Biochemist: What surface does the nanobody cover on this DUF4192 domain-containing protein from Kitasatospora?

Target: SRKAIIGGLDPVGPPADAAQCEALSRAEAVDALAREQRLALLDQAFAEFRAGARELDADRTAQLLLALRDRLVRDRGVEYARPDELAPAERLWRFLARRAVPPYEGCAVAPLTLLAWTSWVAGDTATARVVLGHVLRLAPGYLLAELLYESLNDGMTPQGLLAAVEAQRRRREEPGDATVPGEEPRPPAGGAPNAEAPPPA

Starting nanobody: DVQLVESGGGVVQPGGSLRLSCVASGYTSGIYIMGWYRQAPGKEREKVAHIYSNGHTSYADSAKGRFTISRDESKNTVYLQMNSLRPEDTAAYYCRALTFGLSPDYWGQGTLVTVSS

Predicted starting complex, target first:
Amino acid sequence: SRKAIIGGLDPVGPPADAAQCEALSRAEAVDALAREQRLALLDQAFAEFRAGARELDADRTAQLLLALRDRLVRDRGVEYARPDELAPAERLWRFLARRAVPPYEGCAVAPLTLLAWTSWVAGDTATARVVLGHVLRLAPGYLLAELLYESLNDGMTPQGLLAAVEAQRRRREEPGDATVPGEEPRPPAGGAPNAEAPPPA
Amino acid sequence: DVQLVESGGGVVQPGGSLRLSCVASGYTSGIYIMGWYRQAPGKEREKVAHIYSNGHTSYADSAKGRFTISRDESKNTVYLQMNSLRPEDTAAYYCRALTFGLSPDYWGQGTLVTVSS
């Protein structure tokens, strides 16, 4: 049910919530790391979850929550979508979302959106819809969630997006053709759009 | 990069029609969604219509039954046919493109539509 899905995503309570909050306050300097280092934090955590891990320590969790505010780091999480990656990705996103404890609730927006994407790719459209609705109540205008929610409610399947995600992942993984995406060009002046906002800290 | 240029706006009486065009140029092969948004004075920008790479379309409630989005892929052009126009349709209309990777989105500069007697 919708209530059970959303209730299973509430932030952890005492004593874990206080420890996680302290770790988040300590980890705010993660933005000083190069993007490649932030991507490596994510890839390492995912590798551990693929190997069976069900949690991370509070400091690593905090670093990941803050790093996922970067759209390009979040988009690496979108790529964990091959069939054998879906279950560990779902576990990682659920774990991270529940560790966005007050006052860092805004850090749940990216992992919840990734959870919805992973659920949709896995064929659990009902969970994806409920989670995206919840994300958009927390962060109206979060572009990735809006795109996914619109696509899903319009009856689209994830196949078009998934094919594009897989093609981009393969290009990045090819020897000699691998590039780290740079910052996106800004639109021309005068027509400033509703750009994807970073999640609140 | 993708560049988007809108045209076709103007002044029209209530009940009239306009056809907006948006020409995409640059790296257009990665576009997943093109769409139209509008912003009336003092209001927030809102979706009007989307067209997906597979031809599927969706519309805001205010546009259903009156507006039609379509695409000519050979010209990299998306159209918004607006019929039965009302004064509340008065707004700046913006074209939007969303591409591969879910990261980049692009906006046009806008075209003004005024519906008044």
């Amino acid at each position: 049910s919708r209530k059970a899905i959303i209730g299973g995503l509430d932030p952890v309570g005492p004593p874990a919530d206080a420890a996680q909050c302290e770790a988040l306050s300590r980890a705010e300097a993660v933005d000083a790391l190069a993007r490649e280092q932030r991507l490596a934090l994510l890839d390492q955590a995912f590798a551990e979850f693929r190997a069976g891990a069900r949690e991370l320590d509070a400091d690593r969790t905090a670093q990941l929550l803050l790093a996922l505010r970067d759209r390009l780091v979040r988009d690496r999480g979108v790529e964990y979508a091959r069939p054998d990656e879906l279950a560990p990705a779902e576990r990682l996103w659920r774990f991270l979302a529940r560790r966005a404890v007050p006052p860092y609730e805004g850090c749940a927006v990216a992992p919840l959106t990734l959870l919805a994407w992973t659920s949709w790719v896995a064929g659990d459209t009902a969970t994806a819809r409920v989670v995206l609705g919840h994300v958009l109540r927390l962060a109206p205008g979060y572009l990735l969630a809006e795109l996914l929610y619109e696509s899903l409610n319009d009856g689209m399947t994830p196949q078009g997006l998934l094919a594009a995600v897989e093609a981009q992942r393969r290009r990045r993984e090819e020897p000699g053709d691998a590039t780290v995406p740079g910052e996106e060009p800004r639109p021309p002046a005068g027509g400033a759009p509703n750009a994807e906002a970073p999640p609140p800290a | 990069d993708v560049q988007l240029v809108e045209s076709g706006g103007g002044v029209v009486q209530p009940g009239g029609s306009l056809r907006l065009s948006c020409v995409a140029s640059g790296y257009t092969s990665g576009i997943y969604i093109m769409g139209w948004y509008r912003q009336a004075p003092g209001k927030e920008r809102e979706k009007v219509a989307h067209i997906y790479s597979n031809g599927h379309t969706s519309y805001a409630d205010s546009a259903k039954g009156r507006f039609t989005i379509s695409r000519d892929e050979s010209k990299n052009t998306v159209y918004l046919q607006m019929n039965s126009l009302r004064p509340e349709d008065t707004a700046a209309y913006y074209c939007r493109a969303l591409t591969f990777g879910l990261s980049p989105d692009y906006w046009g500069q806008g075209t003004l539509v005024t519906v008044s007697s």

Structural biologist: A mostly helical face, where the target's Leu143, Leu147, Met156 and Leu161 lie beside acidic Glu150 and Asp154. All structures and outcomes here are computed, not measured. Numbering is sequential along each chain, rather than by an antibody scheme.

Biochemist: Take N54L, S103K and D105Y. In CDR2, Asn54 grazes target Met156; in CDR3, Ser103's backbone hydrogen-bonds to target Arg71, and Asp105 rests on target Leu143.

Structural biologist: This variant is predicted to diminish binding. No reliable pose emerges, so contacts cannot explain why.

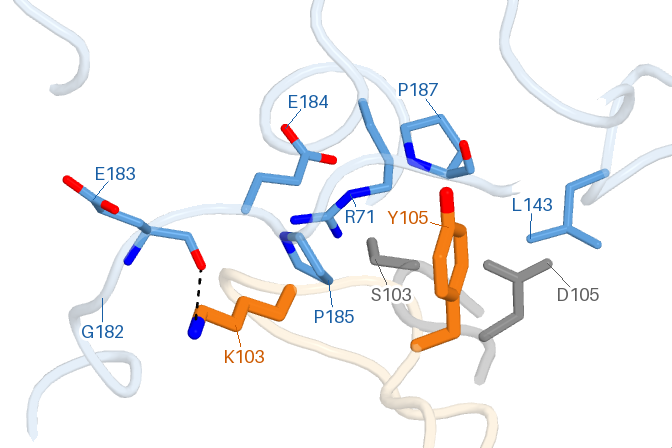
D105Y and S103K near target Arg71 and Leu143, with old side chains gray, new ones orange and target residues blue. Only one of the repeated predictions is pictured each time, with dashes for its possible hydrogen bonds; the text counts only contacts that most of the models share.

Biochemist: What about S58D and L98I? Ser58 in CDR2 hydrogen-bonds to the target's Glu150 and Asp154, and Leu98 in CDR3 lies against its Leu143 and Leu147.

Structural biologist: They are predicted to destabilize the complex severely. The pose is again uncertain, but an aspartate facing acidic residues would plausibly be repelled.

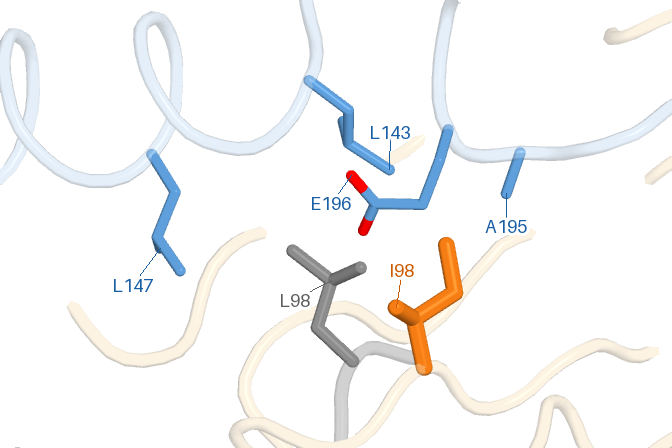
L98I beside target Leu143 and Leu147.

Biochemist: And I33R, S58V and G101F? Ile33 in CDR1 touches target Leu147, Ser58 has those hydrogen bonds, and Gly101 in CDR3 skims target Asp75.

Structural biologist: Together they are predicted to boost binding greatly, and this becomes the working design. In a shifted pose, Arg33 takes over the salt bridge to target Glu150 from framework Lys47. Val58 rests on target Asp154, and Phe101 meets target Asp75, Val78 and Val165. Charge pairing and added nonpolar contact may both contribute.

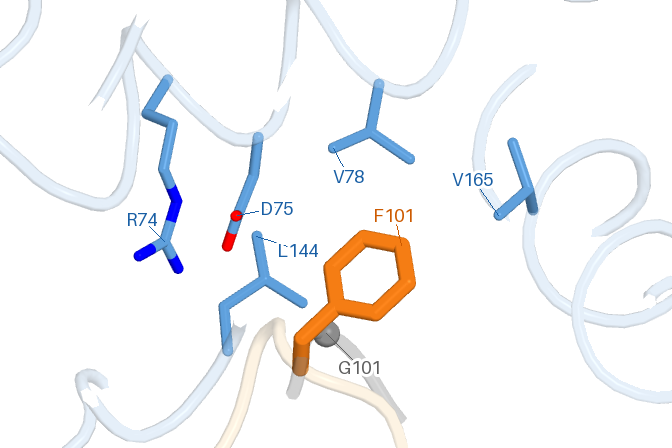
G101F near target Asp75, Val78 and Val165, with the old binder laid onto the new pose.

Biochemist: How do H50Y and R96Y fare? His50 in CDR2 brushes the target's Glu150 and Asp154; Arg96 in CDR3 brushes its Leu143 and Glu146.

Structural biologist: They are expected to hurt badly. The binder moves, Tyr50 hydrogen-bonds to target Asp154, and Tyr96 finds no lasting partner. Removing a positive charge near an acidic surface may be costly.

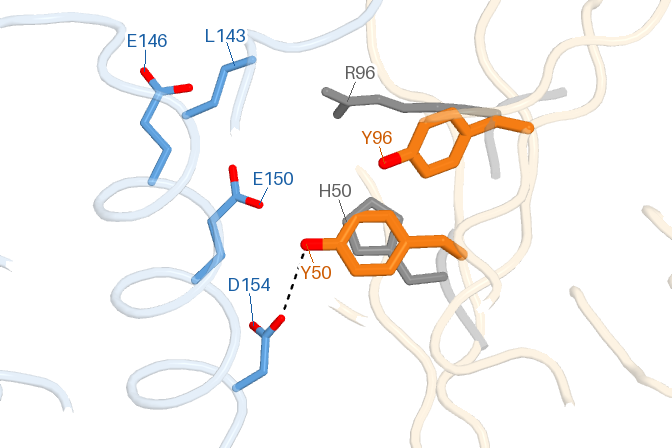
H50Y and R96Y with target Glu146, Glu150 and Asp154.

Biochemist: Consider Y27H, H56Y and L102K. Tyr27 in CDR1 has no steady partner, His56 in CDR2 touches target Met156 and hydrogen-bonds to Asp154's backbone, and Leu102 in CDR3 grazes target Asp75.

Structural biologist: The combination is predicted to destabilize the complex. The pose shifts, His27 stays unengaged, Tyr56 keeps the histidine's contacts, and Lys102 only skims target Arg71, Asp75 and Glu184. Nothing there clearly explains the decline.

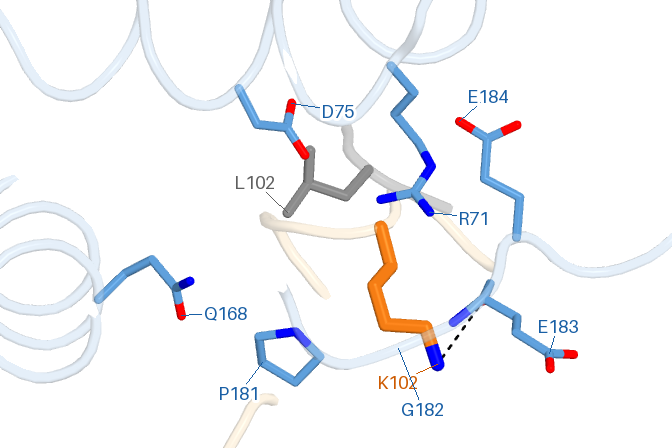
L102K near target Arg71, Asp75 and Glu184.

Biochemist: What of F100V and L102Y? Phe100 in CDR3 leans on target Leu161 and Ala164, while Leu102 is barely engaged.

Structural biologist: Predicted binding is essentially unchanged, so the working design stays. In an altered pose, Val100 keeps target Leu161, while Tyr102 hydrogen-bonds to target Gln168 and touches Val180 and Pro181. Gains and losses may cancel.

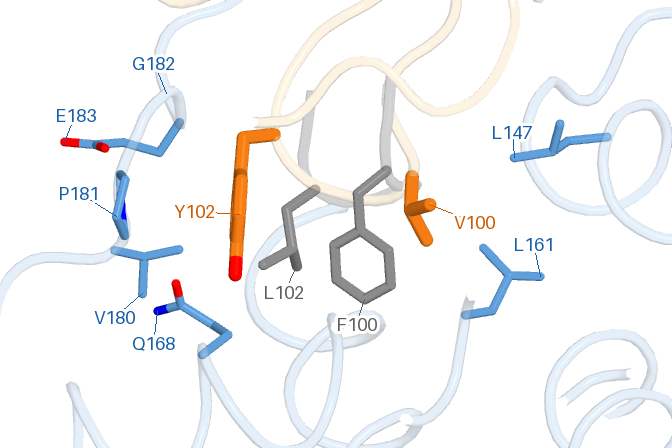
L102Y and F100V with target Leu161, Gln168, Val180 and Pro181.

Biochemist: Then G30S and P104L? Gly30 in CDR1 makes no lasting contact, and Pro104 in CDR3 brushes target Arg186 and Pro187.

Structural biologist: These are predicted to stabilize the complex, and both enter the working design. Ser30 remains unengaged and Leu104 just grazes target Arg71 and Leu143. But the pose shifts, and the binder's Phe100 now reaches target Val78, Trp117 and Leu144. Replacing proline may let CDR3 settle differently, though the mutations cannot be separated.

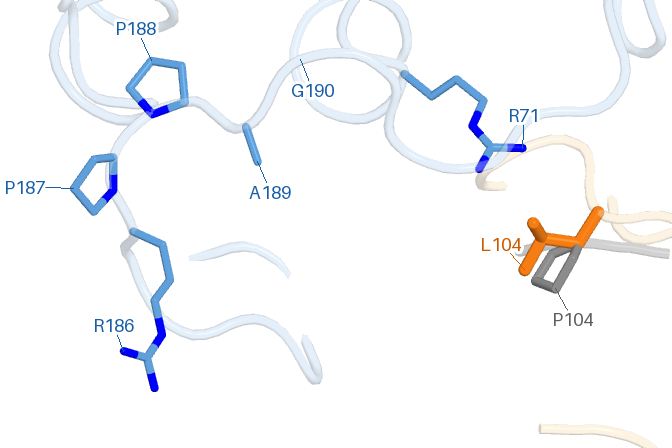
P104L near target Arg71, Arg186 and Pro187.

Biochemist: How about Y32R and R33N in CDR1? Tyr32 covers target Leu147, Met156 and Leu161 and hydrogen-bonds to Ser151; Arg33 pairs with target Glu150.

Structural biologist: A steep drop in binding is predicted, with no dependable pose. Putting a charge on a nonpolar patch while removing a salt bridge is a likely cause.

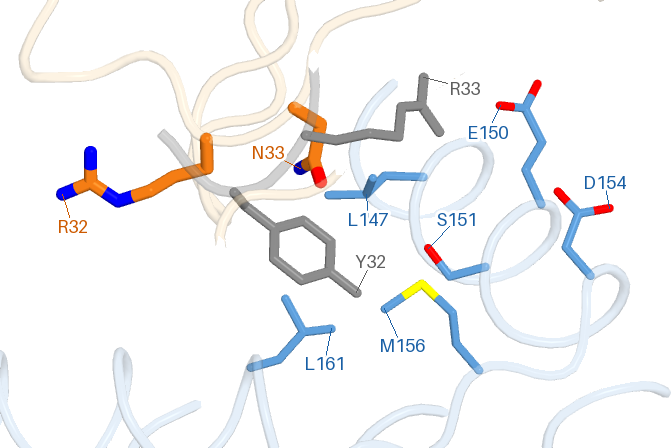
Y32R and R33N with target Leu147, Glu150, Ser151 and Met156.

Biochemist: And R96Y, L98Y and F101I? Arg96 is near target Glu146, Leu98 sits on target Leu143 and Leu147, and Phe101 now contacts target Ala164, Val165 and Gln168.

Structural biologist: This variant is expected to hurt. The binder shifts and Tyr96 again lacks a partner. Of those target contacts, Tyr98 retains only Leu147 and Ile101 only Gln168, suggesting poorer nonpolar packing.

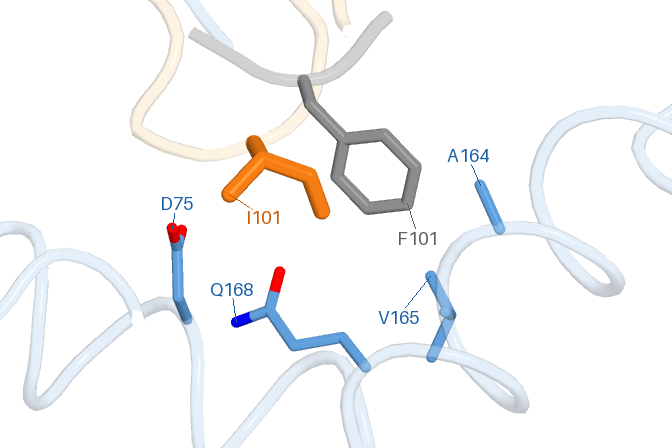
F101I beside target Ala164, Val165 and Gln168.

Biochemist: What happens with L98M and D105E? Both old residues touch target Leu143, and Leu98 also touches Leu147.

Structural biologist: The pair is predicted to boost binding and joins the working design. Met98 and Glu105 keep the same partners, while the binder's Arg96 gains a salt bridge to target Glu146 and its Phe100 reaches target Leu148. The longer, flexible side chains may let their neighbors fit better.

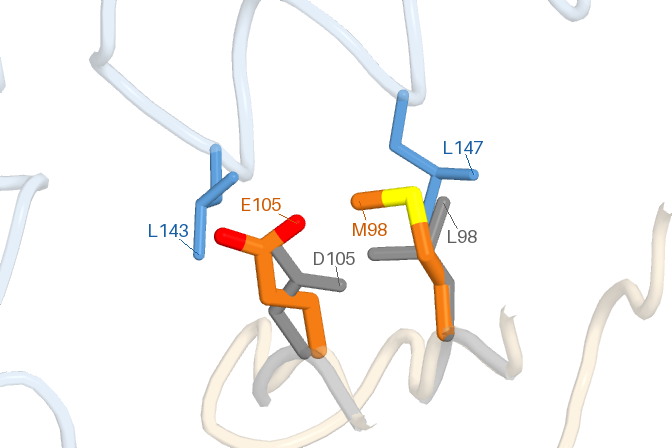
L98M and D105E against target Leu143 and Leu147.

Biochemist: Take Y27W, L102P and L104A. Tyr27 is unengaged and Leu104 nearly so. Leu102 now packs against target Arg71 and Leu72, with backbone hydrogen bonds to Arg71 and Asp75.

Structural biologist: These are predicted to diminish binding. Trp27 finds no partner and Ala104 only grazes target Leu143. In the shifted pose, Pro102 touches target Arg71 but loses the hydrogen bonds, perhaps partly because proline has no backbone NH.

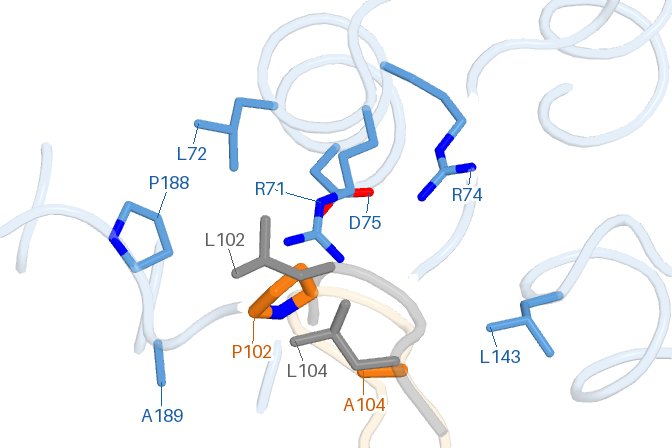
L102P and L104A with target Arg71, Leu72, Asp75 and Leu143.

Biochemist: What about Y32F and E105K? Tyr32 has its nonpolar contacts and the bond to target Ser151; Glu105 rests on target Leu143.

Structural biologist: They are predicted to destabilize the complex sharply. Phe32 keeps the packing but loses the hydrogen bond. Lys105 gains salt bridges to target Glu146 and Glu196, yet the binder's Met98 lets go of target Leu143, and its Phe100 of Leu148. The new charge pairs apparently cannot repay those losses.

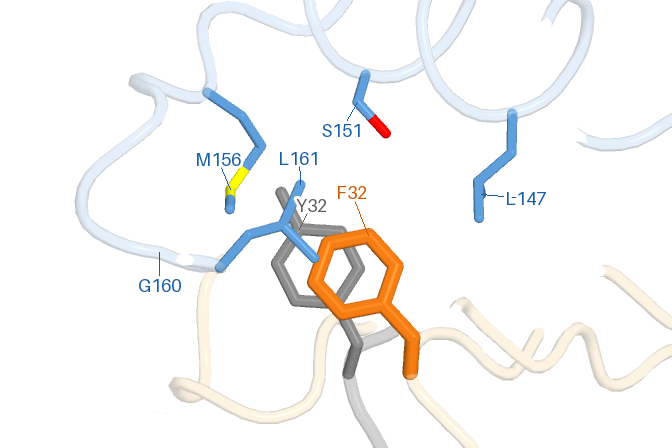
Y32F with target Leu147, Ser151, Met156 and Leu161.

Biochemist: And F100V, S103R and E105W? Phe100 now nestles among target Val78, Trp117, Leu144, Leu147, Leu148, Leu161 and Val165. Ser103 hydrogen-bonds to target Arg74 and touches Leu143 and Leu144; Glu105 also touches Leu143.

Structural biologist: That is expected to hurt greatly. Val100 reaches only target Leu161 and Ala164, Arg103 loses the serine's contacts, and Trp105 moves to target Ala197. The binder's Arg96 also loses its salt bridge. Valine seemed tolerable earlier, perhaps because Phe100 did not yet fill this pocket.

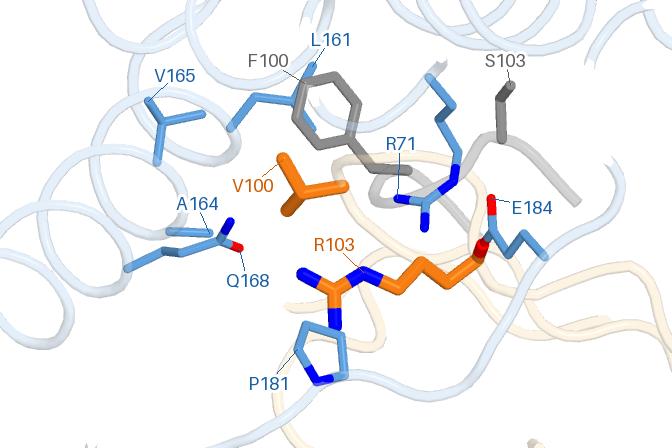
F100V and S103R near target Arg71, Leu161 and Ala164.

Biochemist: How do R33N and L102S do? Arg33 pairs with target Glu150, and Leu102 holds target Arg71, Leu72 and Asp75.

Structural biologist: Binding is predicted to diminish. Asn33 barely reaches Glu150, and the binder's Arg96 switches to that glutamate from target Glu146. Ser102 keeps the backbone bonds but loses the packing, so both original side chains may matter.

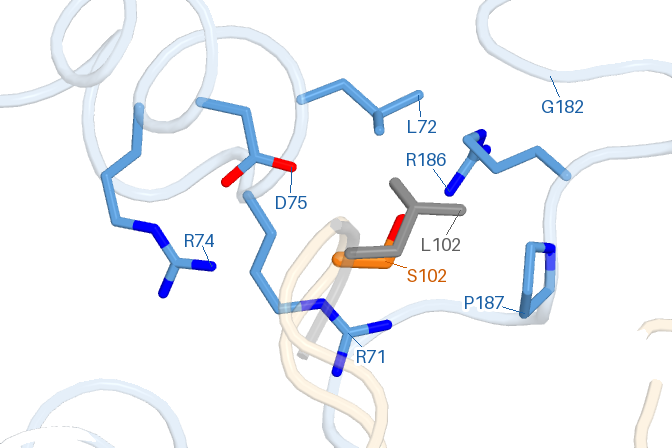
L102S beside target Arg71, Leu72 and Asp75.

Biochemist: And F100Y with L104N? Phe100 fills its pocket, while Leu104 skims target Arg71 and Leu143.

Structural biologist: They are predicted to destabilize the complex. The pose shifts and Asn104 hydrogen-bonds to target Arg71, but Tyr100 touches only target Leu161 and Ala164. The nonpolar pocket probably accommodates a hydroxyl poorly.

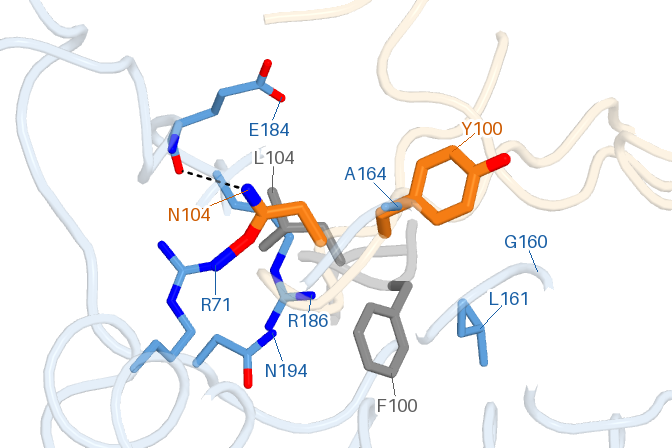
F100Y and L104N near target Arg71, Leu161 and Ala164.

Biochemist: Which design comes out best overall?

Structural biologist: The one carrying G30S, I33R, S58V, L98M, G101F, P104L and D105E. It is predicted to bind far better than the start, with a confidently modelled interface.

Final nanobody: DVQLVESGGGVVQPGGSLRLSCVASGYTSSIYRMGWYRQAPGKEREKVAHIYSNGHTVYADSAKGRFTISRDESKNTVYLQMNSLRPEDTAAYYCRAMTFFLSLEYWGQGTLVTVSS

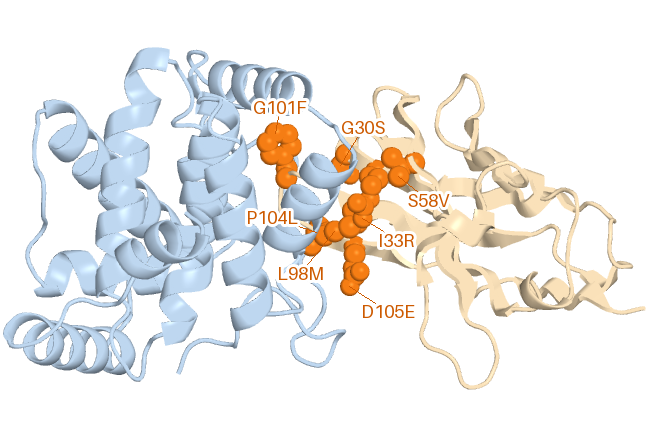
The final complex, with the target pale blue, the binder pale orange and side chains that differ from the start as orange spheres.

Biochemist: So what does this target want from a binder?

Structural biologist: The predictions favor a largely nonpolar CDR3: Phe100 in the pocket around target Trp117 and Leu144, Phe101 against target Val165, flexible Met98 over target Leu143 and Leu147, and Leu102 with its backbone free to bond to target Arg71 and Asp75. Small Ser103 suits the space by target Arg74, and acidic Glu105 sits on target Leu143.

Elsewhere, they favor the binder's Arg33 and Arg96 facing target Glu150 and Glu146, its Tyr32 combining packing with a bond to target Ser151, and its His50, Tyr52 and His56 hydrogen-bonding to target Asp154.

They disfavor an acid at binder position 58, losing either arginine, a smaller or more polar residue in the Phe100 pocket, and long basic residues at 103 or 105. Because the mutations come in groups, each preference remains an inference.